# Nanobody design against a DUF4325 domain-containing protein

The target was a DUF4325 domain-containing protein from Pseudomonadota.

Target sequence: MYQIKIAKDFSRTPGGRHKRLGPASGEEFRDVLVQTLKMHPNENIEIIFDGAEGYGSSFLEEAFGGLVRLNLFPDNIIRDRLILTANSPDFETYVSETKQYIRDAISRKSIRR

Starting nanobody, numbered sequentially rather than by an antibody scheme: QVQLVESGGGLVQPGGSLRLSCAASGFTFIMSRMNWYRQVPGQGLEWVTSIYLSGSTYYADSVKGRFTVSRDNPKSTVSLQMNSLKPEDTGVYYCMARSFLKGGTTHWGQGTQVTVSS

A model of the two together, with the target as the first chain:
Amino acid sequence: MYQIKIAKDFSRTPGGRHKRLGPASGEEFRDVLVQTLKMHPNENIEIIFDGAEGYGSSFLEEAFGGLVRLNLFPDNIIRDRLILTANSPDFETYVSETKQYIRDAISRKSIRR
Amino acid sequence: QVQLVESGGGLVQPGGSLRLSCAASGFTFIMSRMNWYRQVPGQGLEWVTSIYLSGSTYYADSVKGRFTVSRDNPKSTVSLQMNSLKPEDTGVYYCMARSFLKGGTTHWGQGTQVTVSS
């Protein structure tokens, strides 16, 4: 299983939704997720949320909901192979919120079908 | 061992062109945002341009329309095409990599001199 520690590997201070708004944006973390999935096509990817100063809803929605919207991977790959982890209770809400953004993005695609 | 090696600098007349290159090794290039900075005499480092993992590009206002950044992932290189050069573009140009994963790291090249002068 390949690990990404957001705070160590990306940023302790994740930014806003878009690259044009500043560094460590949701769009940039989405890029990291895309490349990681391509590099590890047969492996689960664990995403560790602990250690950051916090996450904006727009960051999480763009990185993970946006990953679904890109349509580069089957929805089951995104839903089932991204293992979202919070080791501290302080970060559990971010994980739950992120799972909801993934489900919502998938659901919106299914409504069109 | 991480290396970023810039090349292509030199002396050029106003209105001329140069193409800088940055050869990268020792880190995961496809997981890196690549950047060009310049040190203009008497000023701090100035951000010039960035090219993201996706290929998206952003430019400082002072170079928009004149400079074009590109990346060649198979060759692990970044290029900066500089057209319509002005004396105020004179400086040392540095390639910088913000590499994600493995603890997230920043790497700087040694720089290449660009001189725009009659």
């Amino acid at each position: 299983m390949y690990q990404i520690k957001i705070a160590k590997d990306f940023s302790r201070t994740p930014g806003g939704r878009h690259k044009r708004l500043g560094p460590a944006s949701g769009e940039e973390f989405r890029d990291v997720l895309v490349q990681t999935l391509k590099m590890h096509p047969n492996e689960n990817i664990e995403i560790i949320f602990d250690g950051a100063e916090g996450y904006g809803s727009s960051f999480l929605e763009e990185a993970f909901g946006g990953l679904v919207r890109l349509n580069l991977f089957p929805d089951n790959i995104i839903r089932d192979r991204l293992i979202l982890t919070a080791n501290s209770p302080d970060f559990e809400t971010y994980v739950s919120e992120t799972k909801q953004y993934i489900r919502d993005a998938i659901s919106r695609k299914s409504i069109r079908r | 061992q991480v290396q970023l090696v810039e090349s292509g600098g030199g002396l050029v007349q106003p209105g001329g062109s140069l193409r800088l290159s940055c050869a990268a090794s020792g880190f995961t290039f496809i997981m890196s945002r690549m950047n060009w900075y310049r040190q203009v005499p008497g000023q701090g480092l100035e951000w010039v341009t960035s090219i993201y993992l996706s290929g998206s590009t952003y430019y400082a206002d002072s170079v928009k329309g004149r400079f074009t950044v590109s990346r060649d992932n198979p060759k692990s290189t970044v290029s900066l095409q500089m057209n319509s050069l002005k004396p105020e573009d004179t400086g040392v140009y540095y390639c910088m990599a913000r590499s994600f994963l493995k603890g997230g790291t920043t790497h700087w090249g040694q720089g290449t001199q660009v001189t725009v002068s009659s």

All structures and outcomes here were computed predictions, not laboratory measurements.

## 1. Candidate M31I/L53V

The M31I/L53V form of the binder was predicted to grip the target far less tightly. In the parent sequence, Met31 in CDR1 lay against target Val32, Gln35 and Met39, and Leu53 in CDR2 against target Asp31 and Val32. The candidate could not be placed reliably on the target. Both new side chains branch close to the backbone and may have lacked the reach for this helical surface, though neither was tested alone.

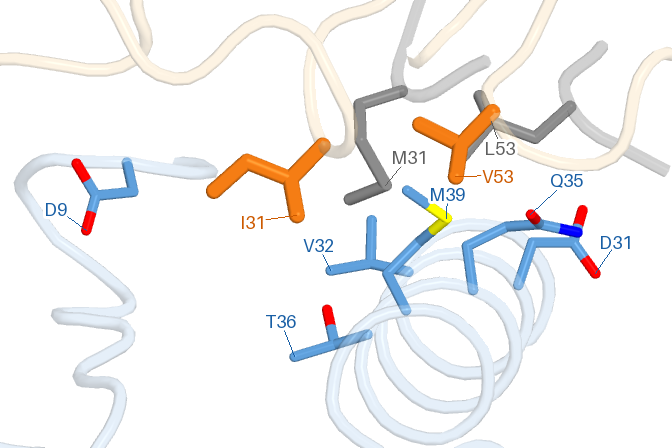
M31I/L53V near target Asp31, Val32, Gln35 and Met39, with old side chains gray, new ones orange and target residues blue. Here and below, any dashes link polar atoms that lie close in one sampled model; some don't hold up in repeat predictions, and the text doesn't count them.

## 2. Candidate G103R

With G103R introduced, predicted binding weakened. The backbone at this CDR3 position kept its hydrogen bond to target Asp9, but the arginine brought a positive charge close to target Lys8. Repulsion between them was the likely cost.

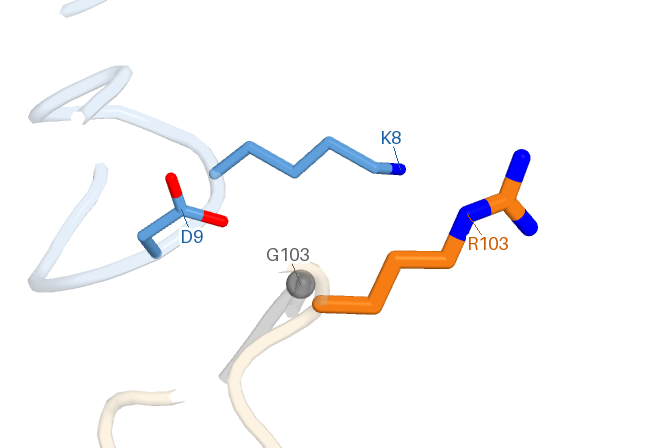
G103R with target Lys8 and Asp9.

## 3. Candidate S56D/K102N

S56D/K102N left the nanobody a stronger binder in the model. In CDR2, the hydrogen bond from Ser56 to target Lys19 became a salt bridge from Asp56. In CDR3, Asn102 made the same backbone hydrogen bond to target Asp9 as Lys102 had. The new charge pair was a plausible explanation, although the substitutions were not separated. This candidate became the parent sequence.

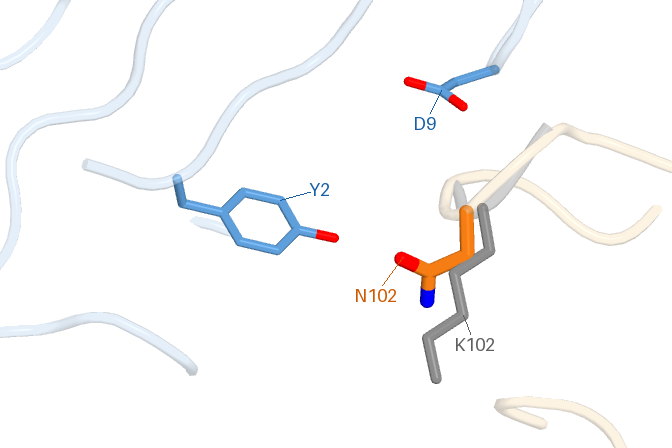
K102N with target Tyr2 and Asp9.

## 4. Candidate M31T/G104Y

M31T/G104Y was annotated as strongly reducing predicted affinity. No dependable binding pose emerged. Threonine offered less nonpolar surface than Met31 to the target helix, while tyrosine added bulk in CDR3 where Gly104 had formed a main-chain hydrogen bond with target Lys8 in the starting design. Either change could have been responsible.

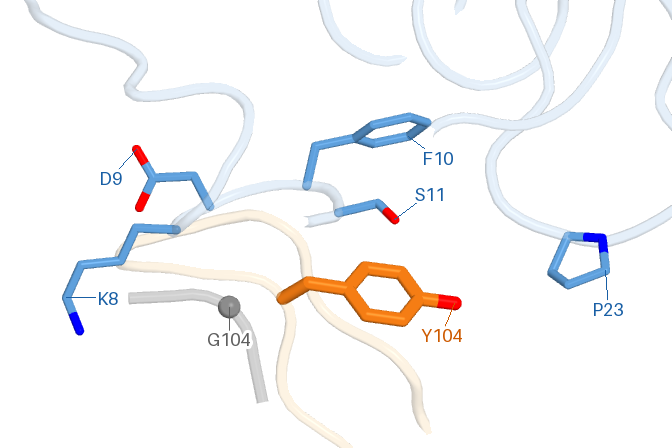
G104Y, overlaid on the earlier design's pose, with target Lys8, Asp9, Phe10, Ser11 and Pro23.

## 5. Candidate I30V

When I30V was made, the binder was expected to bind about equally well. Both isoleucine and valine at this CDR1 position rested against target Gln35, suggesting that the extra carbon contributed little. The parent sequence kept Ile30.

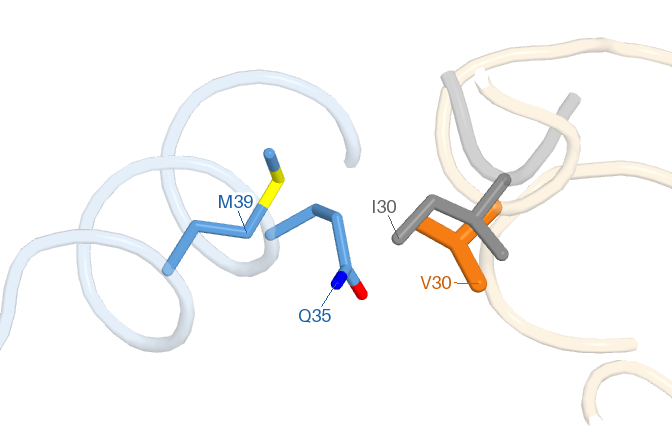
I30V with target Gln35 and Met39.

## 6. Candidate D56T

Owing to D56T, the modelled complex weakened. Thr56 still touched target Lys19 and hydrogen-bonded to it, but the salt bridge was gone. This single substitution suggested that a negative charge suited the lysine better than a neutral hydroxyl did.

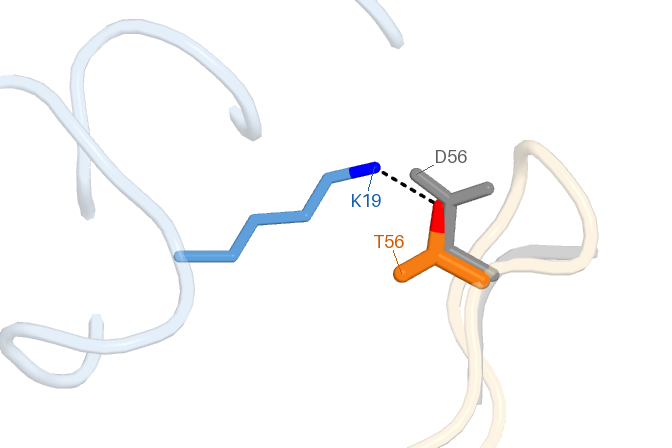
D56T with target Lys19.

## 7. Candidate R33N

The R33N form was predicted to hold the target much less tightly. Arg33 in CDR1 had formed a salt bridge with target Glu28, and with asparagine there the model found no convincing pose. The short, neutral amide probably could replace neither the arginine's reach nor its charge.

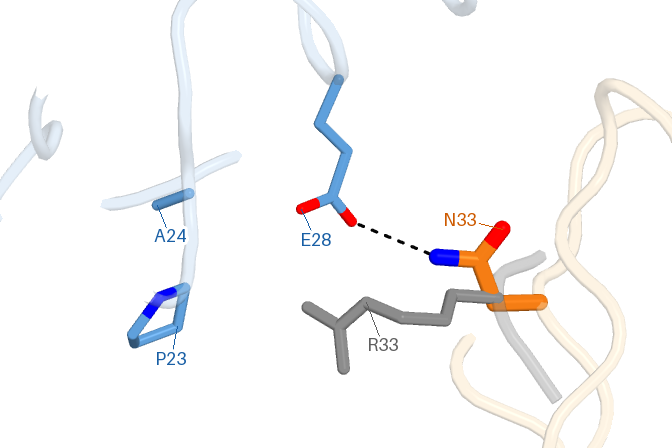
R33N with target Pro23, Ala24 and Glu28.

## 8. Candidate R33W

Once R33W was introduced, computed binding fell sharply. The salt bridge to target Glu28 was again removed, and the binder's placement became uncertain. Since a large aromatic residue served no better than a small polar one, charge was the likelier requirement at position 33.

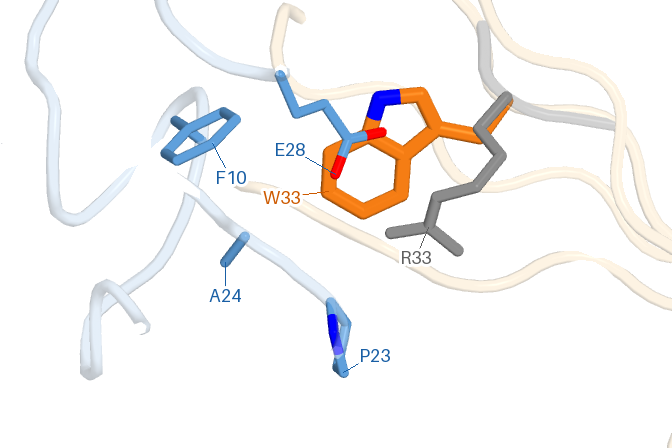
R33W, overlaid on the earlier design's pose, with target Phe10, Pro23, Ala24 and Glu28.

## 9. Candidate I30G/F100V

I30G/F100V left a far weaker predicted binder. Ile30 had touched target Gln35, and Phe100 in CDR3 had nestled against target Phe10, Glu28 and Val32. The candidate had no reliable pose. Valine would fill much less of the space occupied by the ring, but glycine also removed a side chain and could have loosened CDR1, so the loss could not be assigned to either.

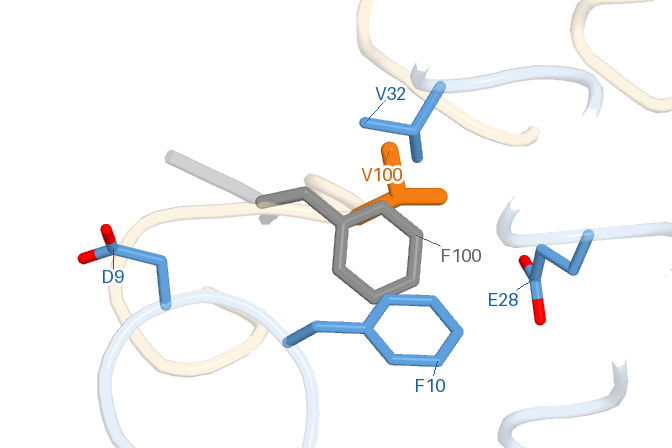
F100V with target Asp9, Phe10, Glu28 and Val32.

## 10. Candidate L53E

The computed annotation for L53E was strongly affinity-reducing. Leu53 had covered target Asp31 and Val32, whereas the glutamate variant could not be docked with confidence. It exchanged a hydrophobic side chain for a negative one near target Asp31 and Glu28, probably both sacrificing packing and adding repulsion.

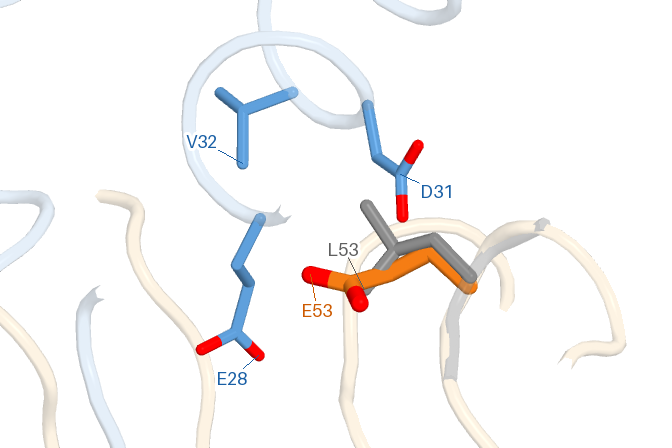
L53E, overlaid on the earlier design's pose, with target Glu28, Asp31 and Val32.

## 11. Candidate D56Y

When D56Y was made, the binder was predicted to bind much worse. The salt bridge to target Lys19 disappeared, and no trustworthy pose remained. Neutral serine and threonine had both supported a pose, so the ring's bulk probably added to the cost of losing the charge.

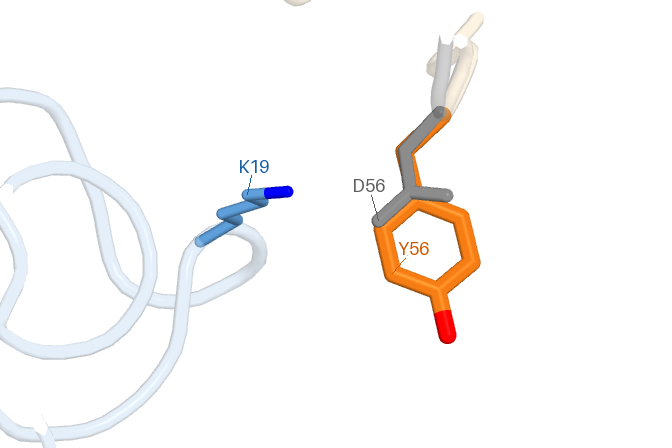
D56Y, overlaid on the earlier design's pose, with target Lys19.

## 12. Candidate D56W/L101R

Owing to D56W/L101R, the predicted complex weakened greatly. Asp56 had paired with target Lys19, while Leu101 in CDR3 had lain against target Tyr2 and Ile4 and shared a main-chain hydrogen bond with target Asp9. The new arrangement was too uncertain to interpret. Given the D56Y result, tryptophan alone might have explained the loss, leaving the effect of Arg101 unknown.

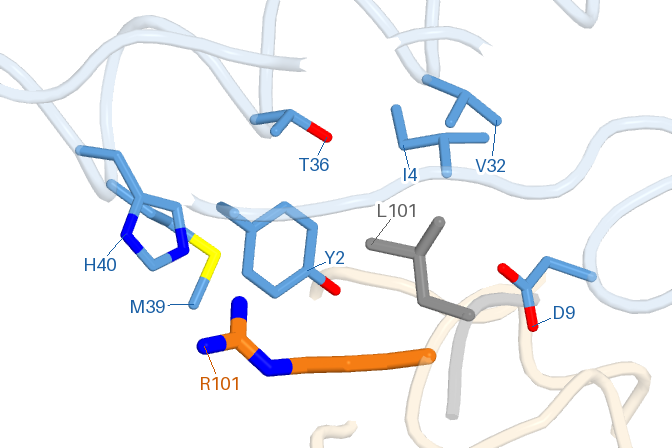
L101R with target Tyr2, Ile4, Asp9, Met39 and His40.

## 13. Candidate R98L

The R98L form had a much looser predicted grip on the target. Arg98 in CDR3 had hydrogen-bonded to the backbone of target Phe10, but Leu98 made no lasting contact. Leucine's shorter side chain has no hydrogen-bond donor, so it presumably could not anchor the loop in the same way.

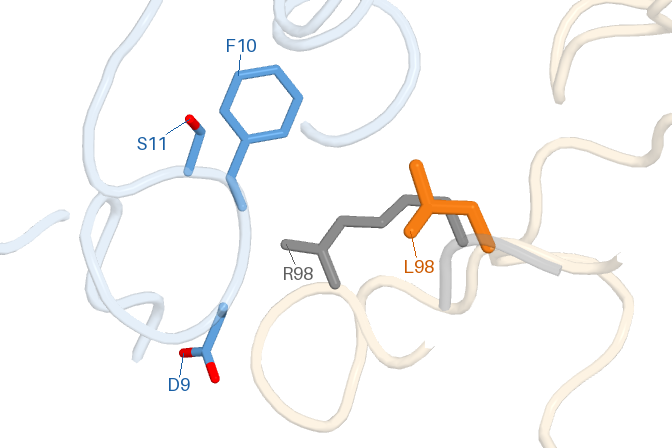
R98L with target Asp9, Phe10 and Ser11.

## 14. Candidate L101Y

With L101Y introduced, predicted binding improved. Tyr101 kept leucine's contact with target Tyr2, gave up those with target Ile4 and Asp9, and instead lay against target Met39 and hydrogen-bonded to target His40. The backbone of binder Asn102 also gained a hydrogen bond to target Tyr2. A ring with a polar tip may have suited this partly nonpolar patch. The candidate became the parent sequence.

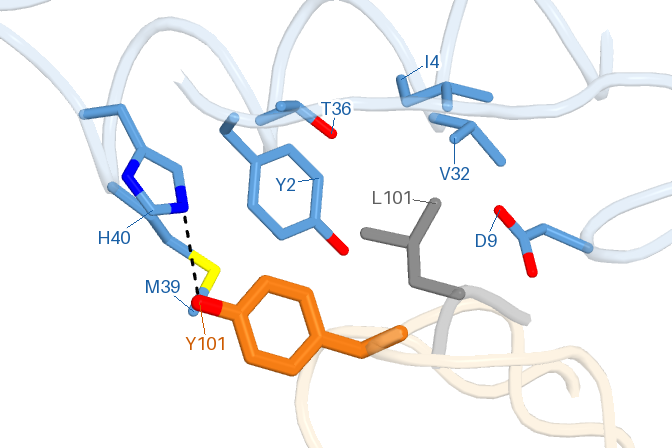
L101Y with target Tyr2, Ile4, Asp9, Met39 and His40.

## 15. Candidate I30V/Y101A

I30V/Y101A left the nanobody about as good a binder in the prediction. Val30 touched target Gln35 but no longer Met39, and Ala101 retained none of the tyrosine's contacts. Binder Met31 also lost its contact with target Val32, and hydrogen bonds from binder Ser54 to target Asp31 and from binder Asn102 to target Tyr2 disappeared. These losses did not explain the unchanged outcome, which cast doubt on how much the tyrosine's contacts mattered. The parent sequence was retained.

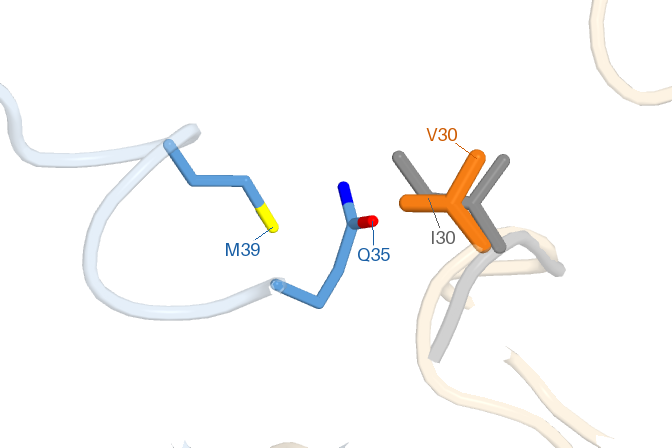
I30V with target Gln35 and Met39.

## 16. Candidate S99N/T105S

S99N/T105S was annotated as enhancing predicted affinity. Ser99 had only grazed target Asp9, and Thr105, Asn99 and Ser105 all lacked a persistent target contact. Elsewhere in CDR3, Arg98 gained a hydrogen bond to the backbone of target Asp9, Tyr101 settled against target His40, and the Gly103 backbone switched its hydrogen bond from target Asp9 to Lys8. The benefit may have come indirectly from a shift in the loop, with neither substitution's share known. Both were carried forward.

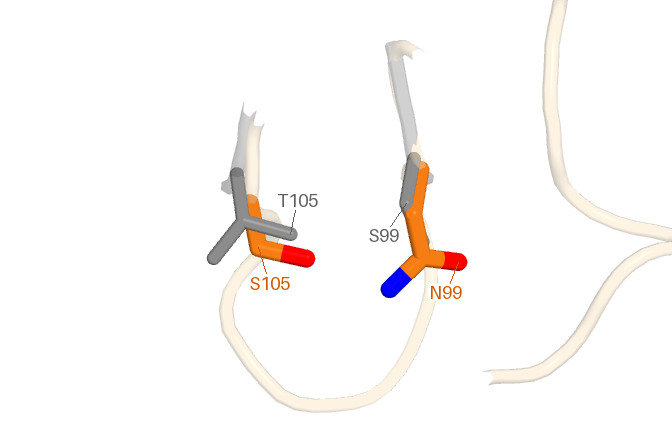
S99N/T105S, with no target residue close enough to be drawn.

## The resulting design

The best design carried S56D/S99N/L101Y/K102N/T105S. It had a confidently modelled interface and was predicted to bind far better than the starting nanobody.

Final sequence: QVQLVESGGGLVQPGGSLRLSCAASGFTFIMSRMNWYRQVPGQGLEWVTSIYLSGDTYYADSVKGRFTVSRDNPKSTVSLQMNSLKPEDTGVYYCMARNFYNGGSTHWGQGTQVTVSS

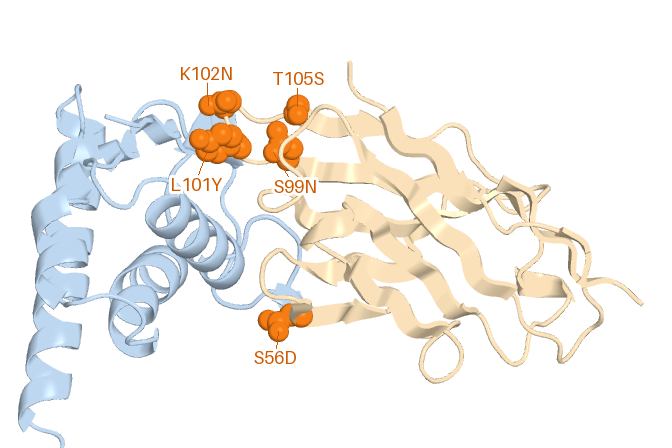
The whole final complex, with the target pale blue, the binder pale orange and side chains that differ from the start as orange spheres.

## What the target wants from a binder

The predictions favored complementary polar anchors: binder Arg33 against target Glu28, Asp56 against target Lys19, and Arg98 donating hydrogen bonds to the target backbone at Asp9 and Phe10. Every replacement tried for these residues lowered predicted binding.

They also favored keeping hydrophobic Met31, Leu53 and Phe100 against the target helix from Glu28 to Met39, although Met31 and Phe100 were changed only alongside other residues. Binder Tyr52 and Tyr58 flanked target Lys19 but were never varied. Position 30 tolerated valine. At position 101, tyrosine was preferred to leucine, yet alanine paired with Val30 did about as well. Asn99 with Ser105 was favored despite making no steady contact.

The models argued against a positive charge at binder position 103 near target Lys8, a negative charge at 53 near target Asp31, and bulky aromatics at 33 or 56.